# Mutating a minibinder against a GIY-YIG domain-containing protein

The target is a GIY-YIG domain-containing protein from Clavicipitaceae.

Target sequence: MFNNIPLNQIYTNINELSIICLIKKNLTKQIGIYSIVNNNDGKMYIGSSMNLAKRILEHINNKQSNIYLQNAISKYKLENFTLYNLEFLYTDNNLSKTELNIQLIEMEQKYLDLFDNKYNINPTAGKSRIGAKHTEATRELMSKVRQENP

Starting binder: SPSLEFRLNVRAFQLLPASMVLLNRYGKKKLSPEEYERKEKELLRRFKKLIDEIKEEVKKSKGEEREKLEEVERQLERFKRVMEREFRRAARRR

Predicted starting complex, target first:
């Protein structure tokens, strides 16, 4: 099995509880770019998160995921998907959460631009969340920014 | 312009899913043994080419950058050996 191959932290058989536990153990509080790839045809979903474990588990549990990815998981079964961690963003003591998120979106965009065979709906990073719910804190931040920059 | 780490990640990422797709298609009997062998050889050639390119970048590098590149080289060589083993196992099963 390939689950302990250290290059980019690759996880196969992501339906298995032991693998899910490894994802939680290794990726909690990690920031970066990931890809969930269909082993049948190489079609992929590319995403980014400030908490990789949380986001990947949302896809595994079909919560706030991507409709095309979820349709493929239903058809091909989760055991035929592989998780790749493409790149990690390490925190910098001088960057705010907003600045880190901007860097993360820029990183994600680089990978989105390179691959065509994707489940991603929106080719622009940060816009692929149209089906996802924004938190109230996010809406408040956006309103605050507009008022401070009329 | 893309960093060296970014270019290596893209090259490695292209090889890893391609290897899994090859194993999956052969296991599902969508490839003849001859087609499988040809695709296996091409994938292993691409692994070797990437590893050789990393070795050249190691020669040009120093300090922390060199250490990072040497670790990438070791990990990719390890992954290539794992894939060689899995390709052989798949060939024997069929």
């Amino acid at each position: 099995m390939f689950n302990n191959i250290p290059l980019n932290q690759i996880y196969t058989n992501i339906n298995e509880l032991s693998i899910i536990c490894l994802i939680k153990k290794n990726l909690t509080k990690q920031i970066g770019i990931y890809s969930i790839v269909n082993n049948n045809d190489g079609k992929m979903y590319i995403g980014s998160s400030m908490n990789l474990a949380k986001r990947i588990l949302e896809h595994i549990n079909n919560k706030q995921s991507n409709i095309y990815l979820q349709n493929a998981i239903s058809k091909y079964k989760l055991e035929n998907f592989t998780l790749y961690n493409l790149e990690f963003l390490y925190t910098d003591n001088n960057l705010s959460k907003t600045e880190l998120n901007i860097q993360l979106i820029e990183m994600e965009q680089k990978y989105l631009d390179l691959f065509d065979n994707k489940y991603n709906i929106n080719p622009t990073a940060g816009k692929s969340r149209i089906g996802a719910k924004h938190t109230e804190a996010t809406r408040e931040l956006m309103s605050k920014v507009r008022q401070e920059n009329p | 312009s893309p960093s060296l780490e970014f270019r290596l990640n893209v090259r490695a990422f292209q090889l890893l899913p391609a290897s899994m797709v090859l194993l999956n298609r052969y296991g599902k009997k969508k490839l003849s043994p001859e087609e499988y062998e040809r695709k296996e050889k091409e994938l292993l050639r691409r692994f070797k080419k990437l590893i050789d390119e990393i070795k050249e970048e190691v020669k040009k590098s120093k300090g922390e950058e060199r250490e990072k590149l040497e670790e990438v080289e070791r990990q990719l060589e390890r992954f290539k050996r794992v894939m060689e083993r899995e390709f052989r196992r798949a060939a024997r099963r069929r």

However plausible they seem, the structures and binding effects described here are computed predictions, not measurements.

## The target's Asn39 loop and N-terminal segment

Binder Val21, in helix 1, lightly brushes the target from Asn38 to Gly42. What does V21S do?

Result: The candidate ranks far worse than the starting design, which remains the current lead. No reliable bound arrangement emerges. Serine is less hydrophobic than valine and may give up useful cover over this turn, though such light contacts hardly explain so large a loss.

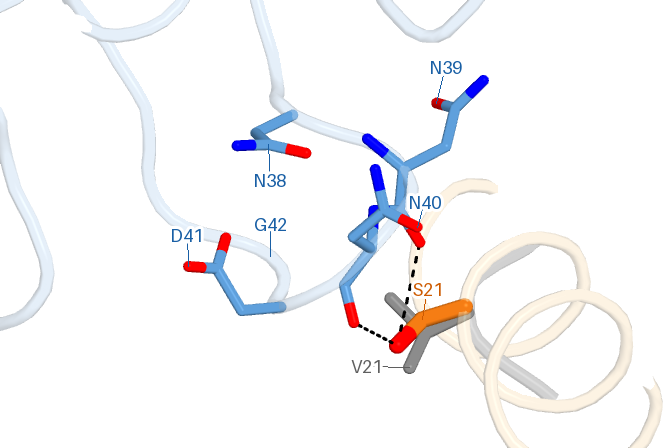
V21S beside target Asn38 to Gly42, with the old side chain in gray, the new one in orange and target residues in blue. These views use one predicted model apiece and draw its polar contacts as dashes; the discussion ignores those that don't recur across predictions.

Binder Arg25 grazes target Asn40, while Val82, in helix 3, rests against target Phe2 and Ile5. How does the pair R25Y and V82M fare?

Result: Predicted binding is far weaker, and the binder's placement becomes uncertain. Losing a charge on helix 1 or lengthening a side chain on helix 3 could be responsible, but the effects cannot be separated. Neither mutation is kept.

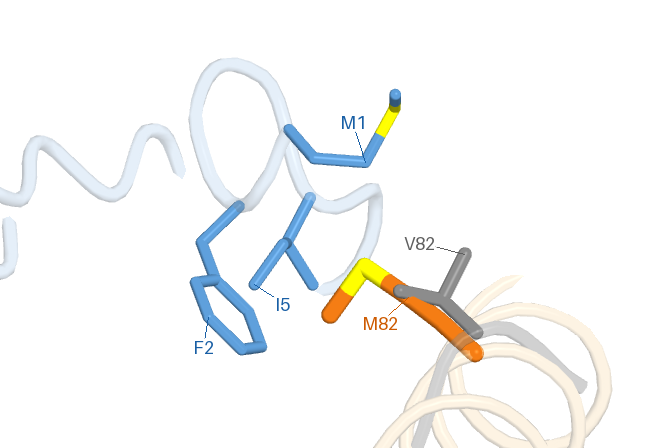
V82M near target Met1, Phe2 and Ile5.

Binder Asn24 lies against target Asn39 and Asn40, in the stretch that Val21 skims. What happens when N24E is combined with V21S?

Result: This is a large predicted loss, with no dependable model of the complex, so the current lead stands. Because V21S does similar damage alone, the candidate says little about glutamate at position 24.

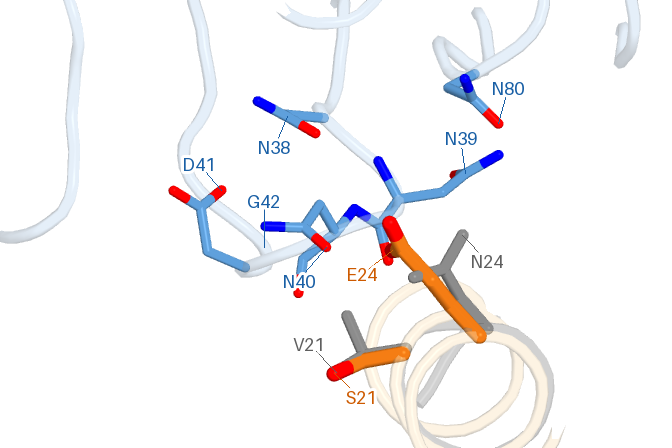
N24E and V21S laid onto the earlier design's pose, beside target Asn38 to Gly42 and Asn80.

On binder helix 3, Arg78 touches target Pro6, and Phe79 meets target Ile5 and Ile10. What follows from R78E with F79E?

Result: The pair is predicted to be very harmful and is dropped. The new contacts cannot be established, but two adjacent carboxylates are plausibly a poor match for these nonpolar target side chains. Either mutation could account for most of the loss.

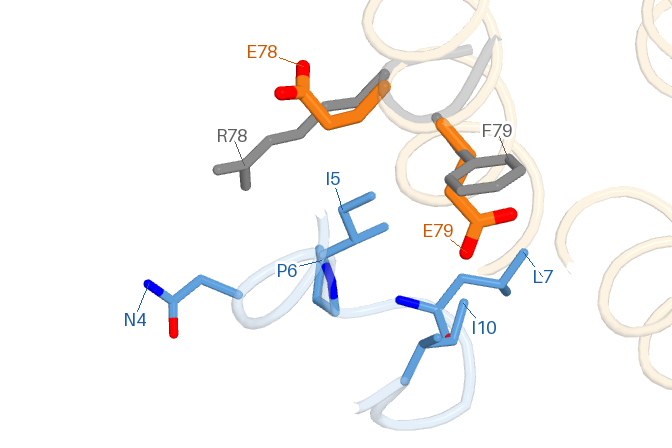
R78E and F79E laid onto the earlier design's pose, near target Ile5, Pro6, Leu7 and Ile10.

Binder Pro2 sits in a loop with no lasting target contact, whereas Val82 touches target Phe2 and Ile5. How do P2L and V82E change the ranking?

Result: The candidate ranks better and becomes the current lead, carrying both mutations forward. Leu2 also lacks a lasting contact, and Glu82 keeps target Phe2 but leaves Ile5. Elsewhere, binder Asn9 gains a hydrogen bond to target Tyr111, and binder Leu76 settles against target Leu7. The benefit may come from a small shift in how the binder sits, and neither mutation can be credited alone.

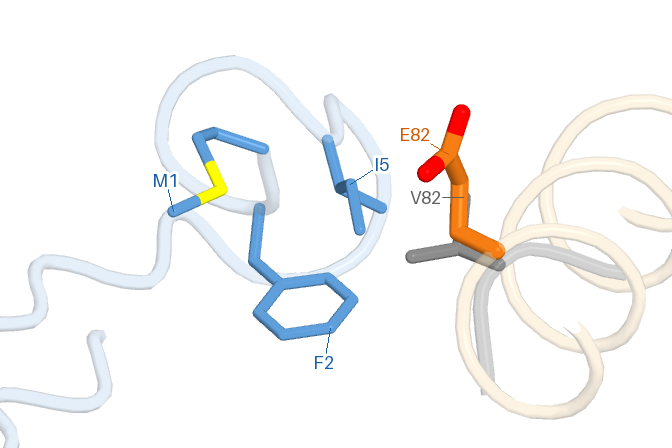
V82E beside target Met1, Phe2 and Ile5.

## Around target Tyr84 and Asn40

In the current lead, binder Pro17 lies within helix 1 against target Tyr84. What is the effect of P17F?

Result: The modelled interaction gets much weaker, and proline stays. No convincing docked structure is found. A phenyl ring may simply need more room than exists between the helix and the target's strands.

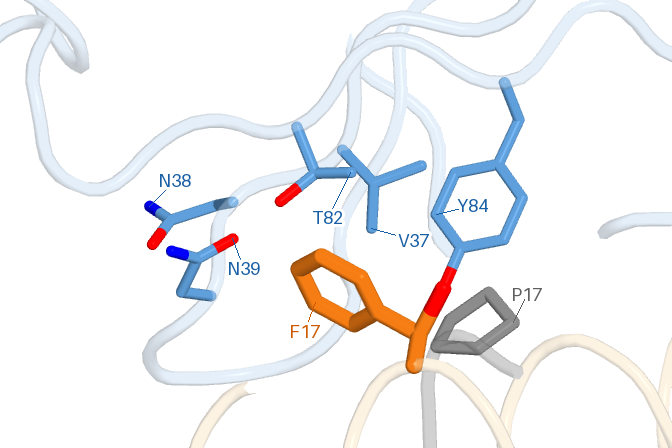
P17F with target Val37, Asn39, Thr82 and Tyr84.

Binder Lys28 forms a hydrogen bond with target Asn40, and binder Glu82 leans on target Phe2. Where does a candidate with K28V and E82D rank?

Result: It ranks worse and is set aside. Neither new residue holds a contact, and binder Leu16 and Phe79 lose touch with target Tyr84 and Ile10, respectively. Valine's side chain cannot form a hydrogen bond, and aspartate is a carbon shorter than glutamate, so either change could contribute.

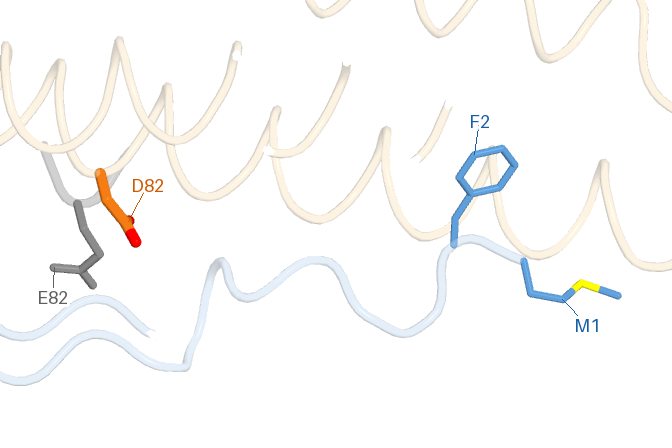
E82D next to target Met1 and Phe2.

Binder Pro17 contacts target Tyr84, and binder Asn24 contacts target Asn39 and Asn40. What if both become glutamate, through P17E and N24E?

Result: A large predicted loss leaves the current lead in place. The binding geometry is unresolved, but a charge at position 17 may be costly to bury against the target's strands. N24E again comes with another mutation, so its own effect is unknown.

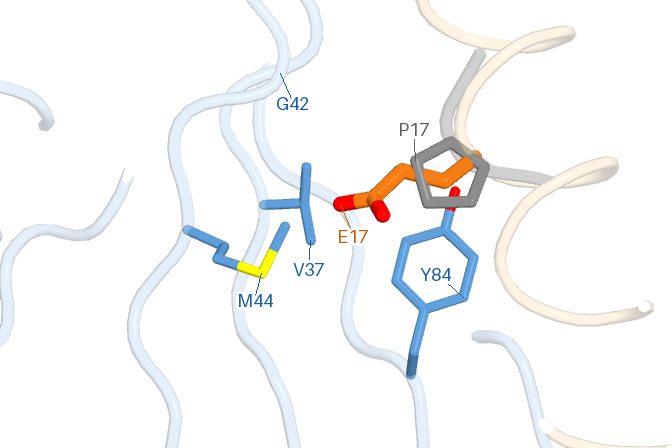
P17E laid onto the earlier design's pose, near target Val37, Gly42, Met44 and Tyr84.

## Helix 1 across the target's helix and strands

Binder Val10 nestles against target Leu114, while Lys28, far along the same helix, bonds to target Asn40. What do V10I and K28G do together?

Result: Predicted binding is much weaker, without a trustworthy pose, and both are discarded. Isoleucine's extra carbon could crowd a close fit. Glycine removes the hydrogen-bonding side chain and could also loosen the helix.

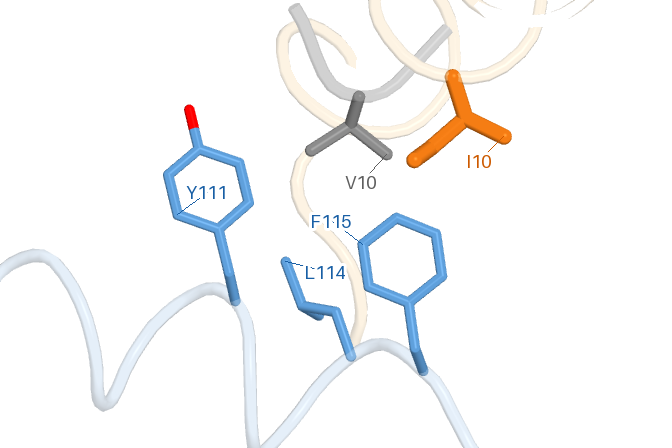
V10I facing target Tyr111, Leu114 and Phe115.

Binder Asn9 makes hydrogen bonds to target Tyr111 and the backbone of target Leu86, and binder Ala12 only just reaches target Leu7. How does N9D with A12W compare?

Result: It ranks far worse than the current lead and cannot be placed with confidence. Aspartate lacks the hydrogen-bond donor of asparagine's amide, which may matter beside the target backbone, and tryptophan may not fit where alanine does. Neither is retained.

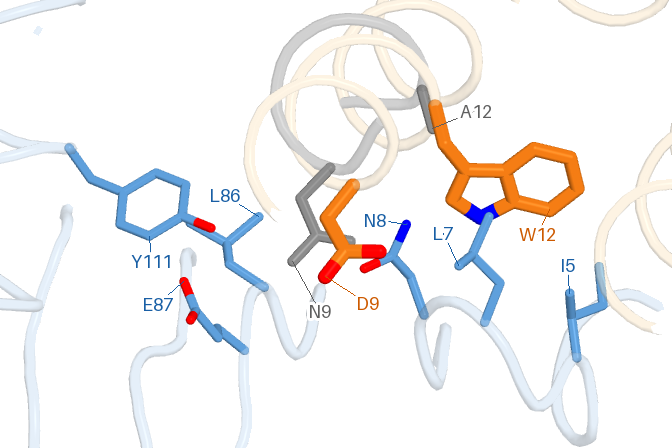
N9D and A12W laid onto the earlier design's pose, with target Leu7, Leu86, Glu87 and Tyr111.

Binder Phe13 sits among target Ser35, Val37, Met44, Tyr84, Leu86 and Phe115. What comes of F13R?

Result: The mutation is predicted to be very harmful, so Phe13 stays. The candidate has no well-defined binding mode. This largely hydrophobic pocket probably suits an aromatic ring and offers little to compensate for burying arginine's charge.

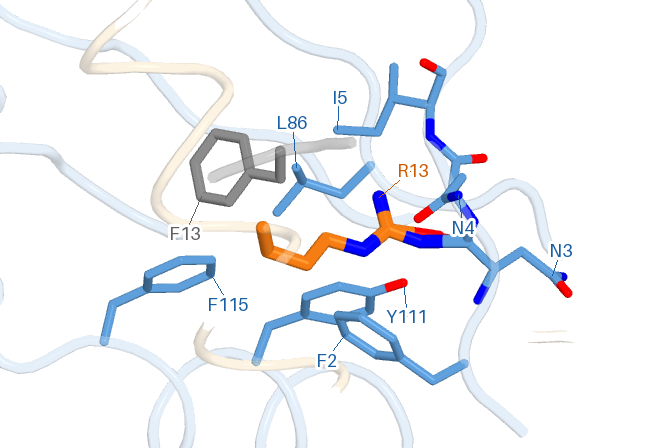
F13R with target Phe2 to Ile5, Leu86, Tyr111 and Phe115.

Binder Pro17 still rests on target Tyr84. How does P17V fare?

Result: The modelled interaction gets much stronger, and this candidate becomes the current lead. Val17 touches target Val37 as well as Tyr84. Binder Leu2 now reaches target Lys110, although binder Gln75 and Leu76 let go of target Leu7. Valine restores the backbone NH that proline lacks, which may steady the helix. A site suited to a compact, nonpolar side chain would also fit the losses with phenylalanine and with the glutamate pair.

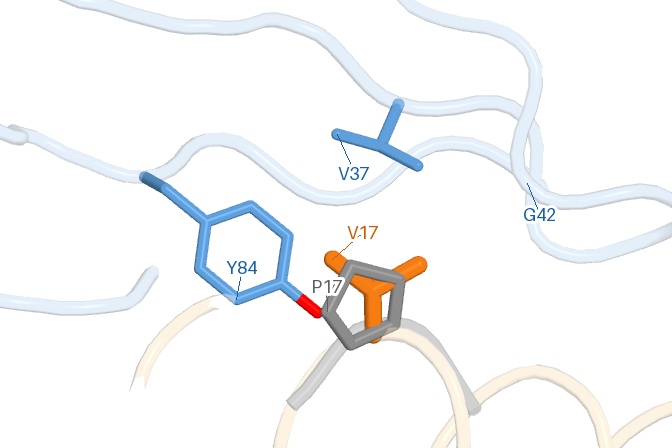
P17V, with the old binder laid onto the new pose, beside target Val37, Gly42 and Tyr84.

## The edges of the interface

Binder Met20 touches target Phe2. Binder Asn24 lies against target Asn39 and Asn40 and forms a hydrogen bond with target Asn80. What is the outcome of M20Y with N24L?

Result: The pair brings a large predicted loss and is not kept. The complex is too uncertain to show new contacts. Leucine cannot reproduce the amide's hydrogen bond in this polar patch, and tyrosine's rigid ring may fit poorly, but neither cause is isolated.

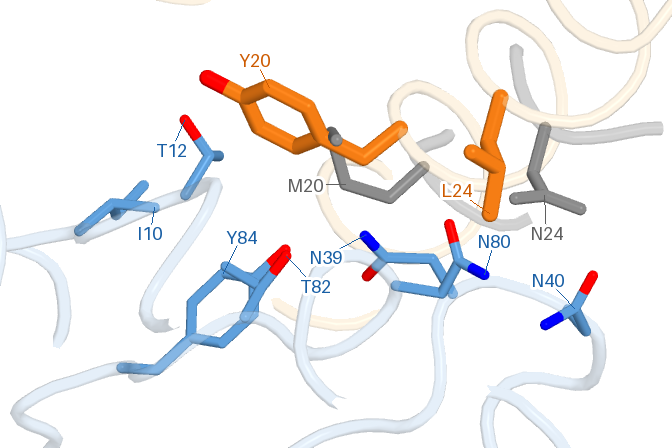
M20Y and N24L near target Asn39, Asn40, Asn80 and Tyr84.

Binder Arg46, in helix 2, lies against target Glu148 and bonds to its backbone. Binder Phe79 contacts target Ile5, Leu7 and Ile10. What do R46E and F79Q change?

Result: Together they are predicted to be harmless, ranking about the same, and the current lead is unchanged. Glu46 has no persistent target contact, and Gln79 only skims target Ile5 and Ile10. The original contacts therefore seem dispensable, unless the two mutations have offsetting effects.

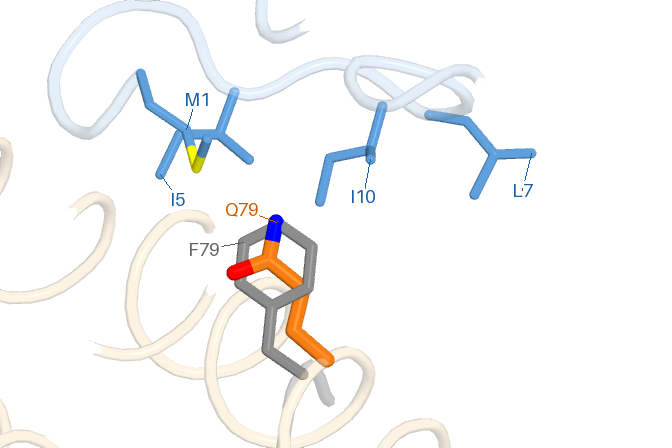
F79Q beside target Met1, Ile5, Leu7 and Ile10.

Binder Arg11 forms a salt bridge with target Glu148 but also sits near the positive charge of target Lys144. What does R11F do?

Result: Predicted binding is weaker, so arginine remains. Phe11 finds no stable partner, and binder Leu2 loses its contact with target Lys110. The salt bridge is probably worth more than relief from the nearby repulsion.

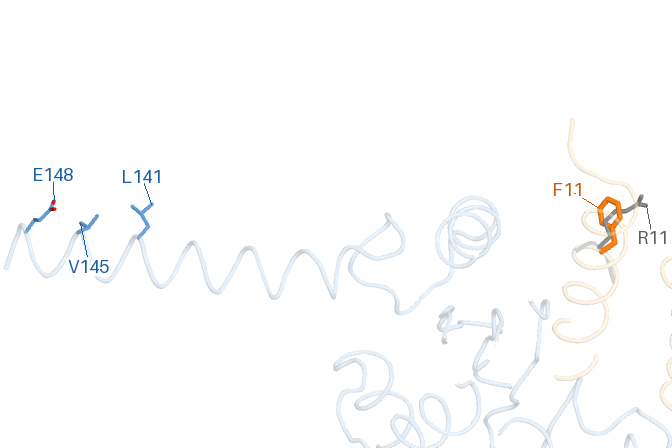
R11F near target Leu141, Val145 and Glu148.

Binder Met20 rests on target Phe2, and binder Phe79 on target Ile5, Leu7 and Ile10. How does M20R combined with F79Q rank?

Result: This is a predicted gain, and both mutations enter the current lead. Arg20 lies against target Asn39, while Gln79 forms a hydrogen bond to the backbone of target Leu7. Binder Glu71 and Gln75 pick up target Ile5, and binder Leu16 loses target Ile10. Polar side chains may suit these loop edges. The earlier neutral candidate containing F79Q hints that Arg20 matters, but it also carried R46E, so the credit stays with the pair.

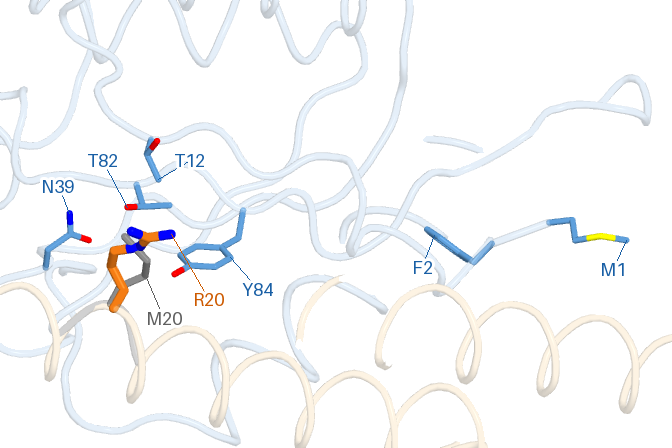
M20R with target Phe2, Thr12, Asn39, Thr82 and Tyr84.

## The whole interface

The best design carries P2L, P17V, M20R, F79Q and V82E. It ranks far better than the start, and its interface is predicted with confidence.

Final binder: SLSLEFRLNVRAFQLLVASRVLLNRYGKKKLSPEEYERKEKELLRRFKKLIDEIKEEVKKSKGEEREKLEEVERQLERQKREMEREFRRAARRR

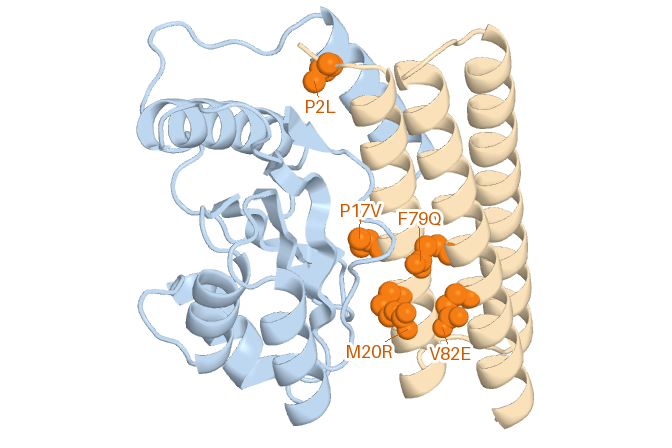
The final complex, with the target in pale blue, the binder in pale orange and side chains that differ from the start as orange spheres.

The predictions favor a binder whose helix 1 presents a hydrophobic face to the target's strands and neighboring helix. Binder Phe13 fills the pocket around target Val37, Met44, Tyr84 and Leu86, while binder Phe6 and Val10 cover target Tyr111 and Leu114. At position 17, compact, nonpolar valine gives the clearest predicted gain.

Around this core, the predictions favor polar side chains: Asn9 at the backbone of target Leu86, and Arg20, Asn24 and Lys28 along target Asn39 and Asn40. Helix 3 accepts Gln79 at the backbone of target Leu7, along with Glu82, which has no steady target contact in the final model. These preferences come from paired mutations and are less certain.

The single mutations argue against a charge in place of Phe13, a bulky ring at 17, serine at 21 and phenylalanine in place of Arg11. More tentatively, the predictions disfavor an acidic pair at 78 and 79, and removing the hydrogen-bond donors at 9, 24 and 28.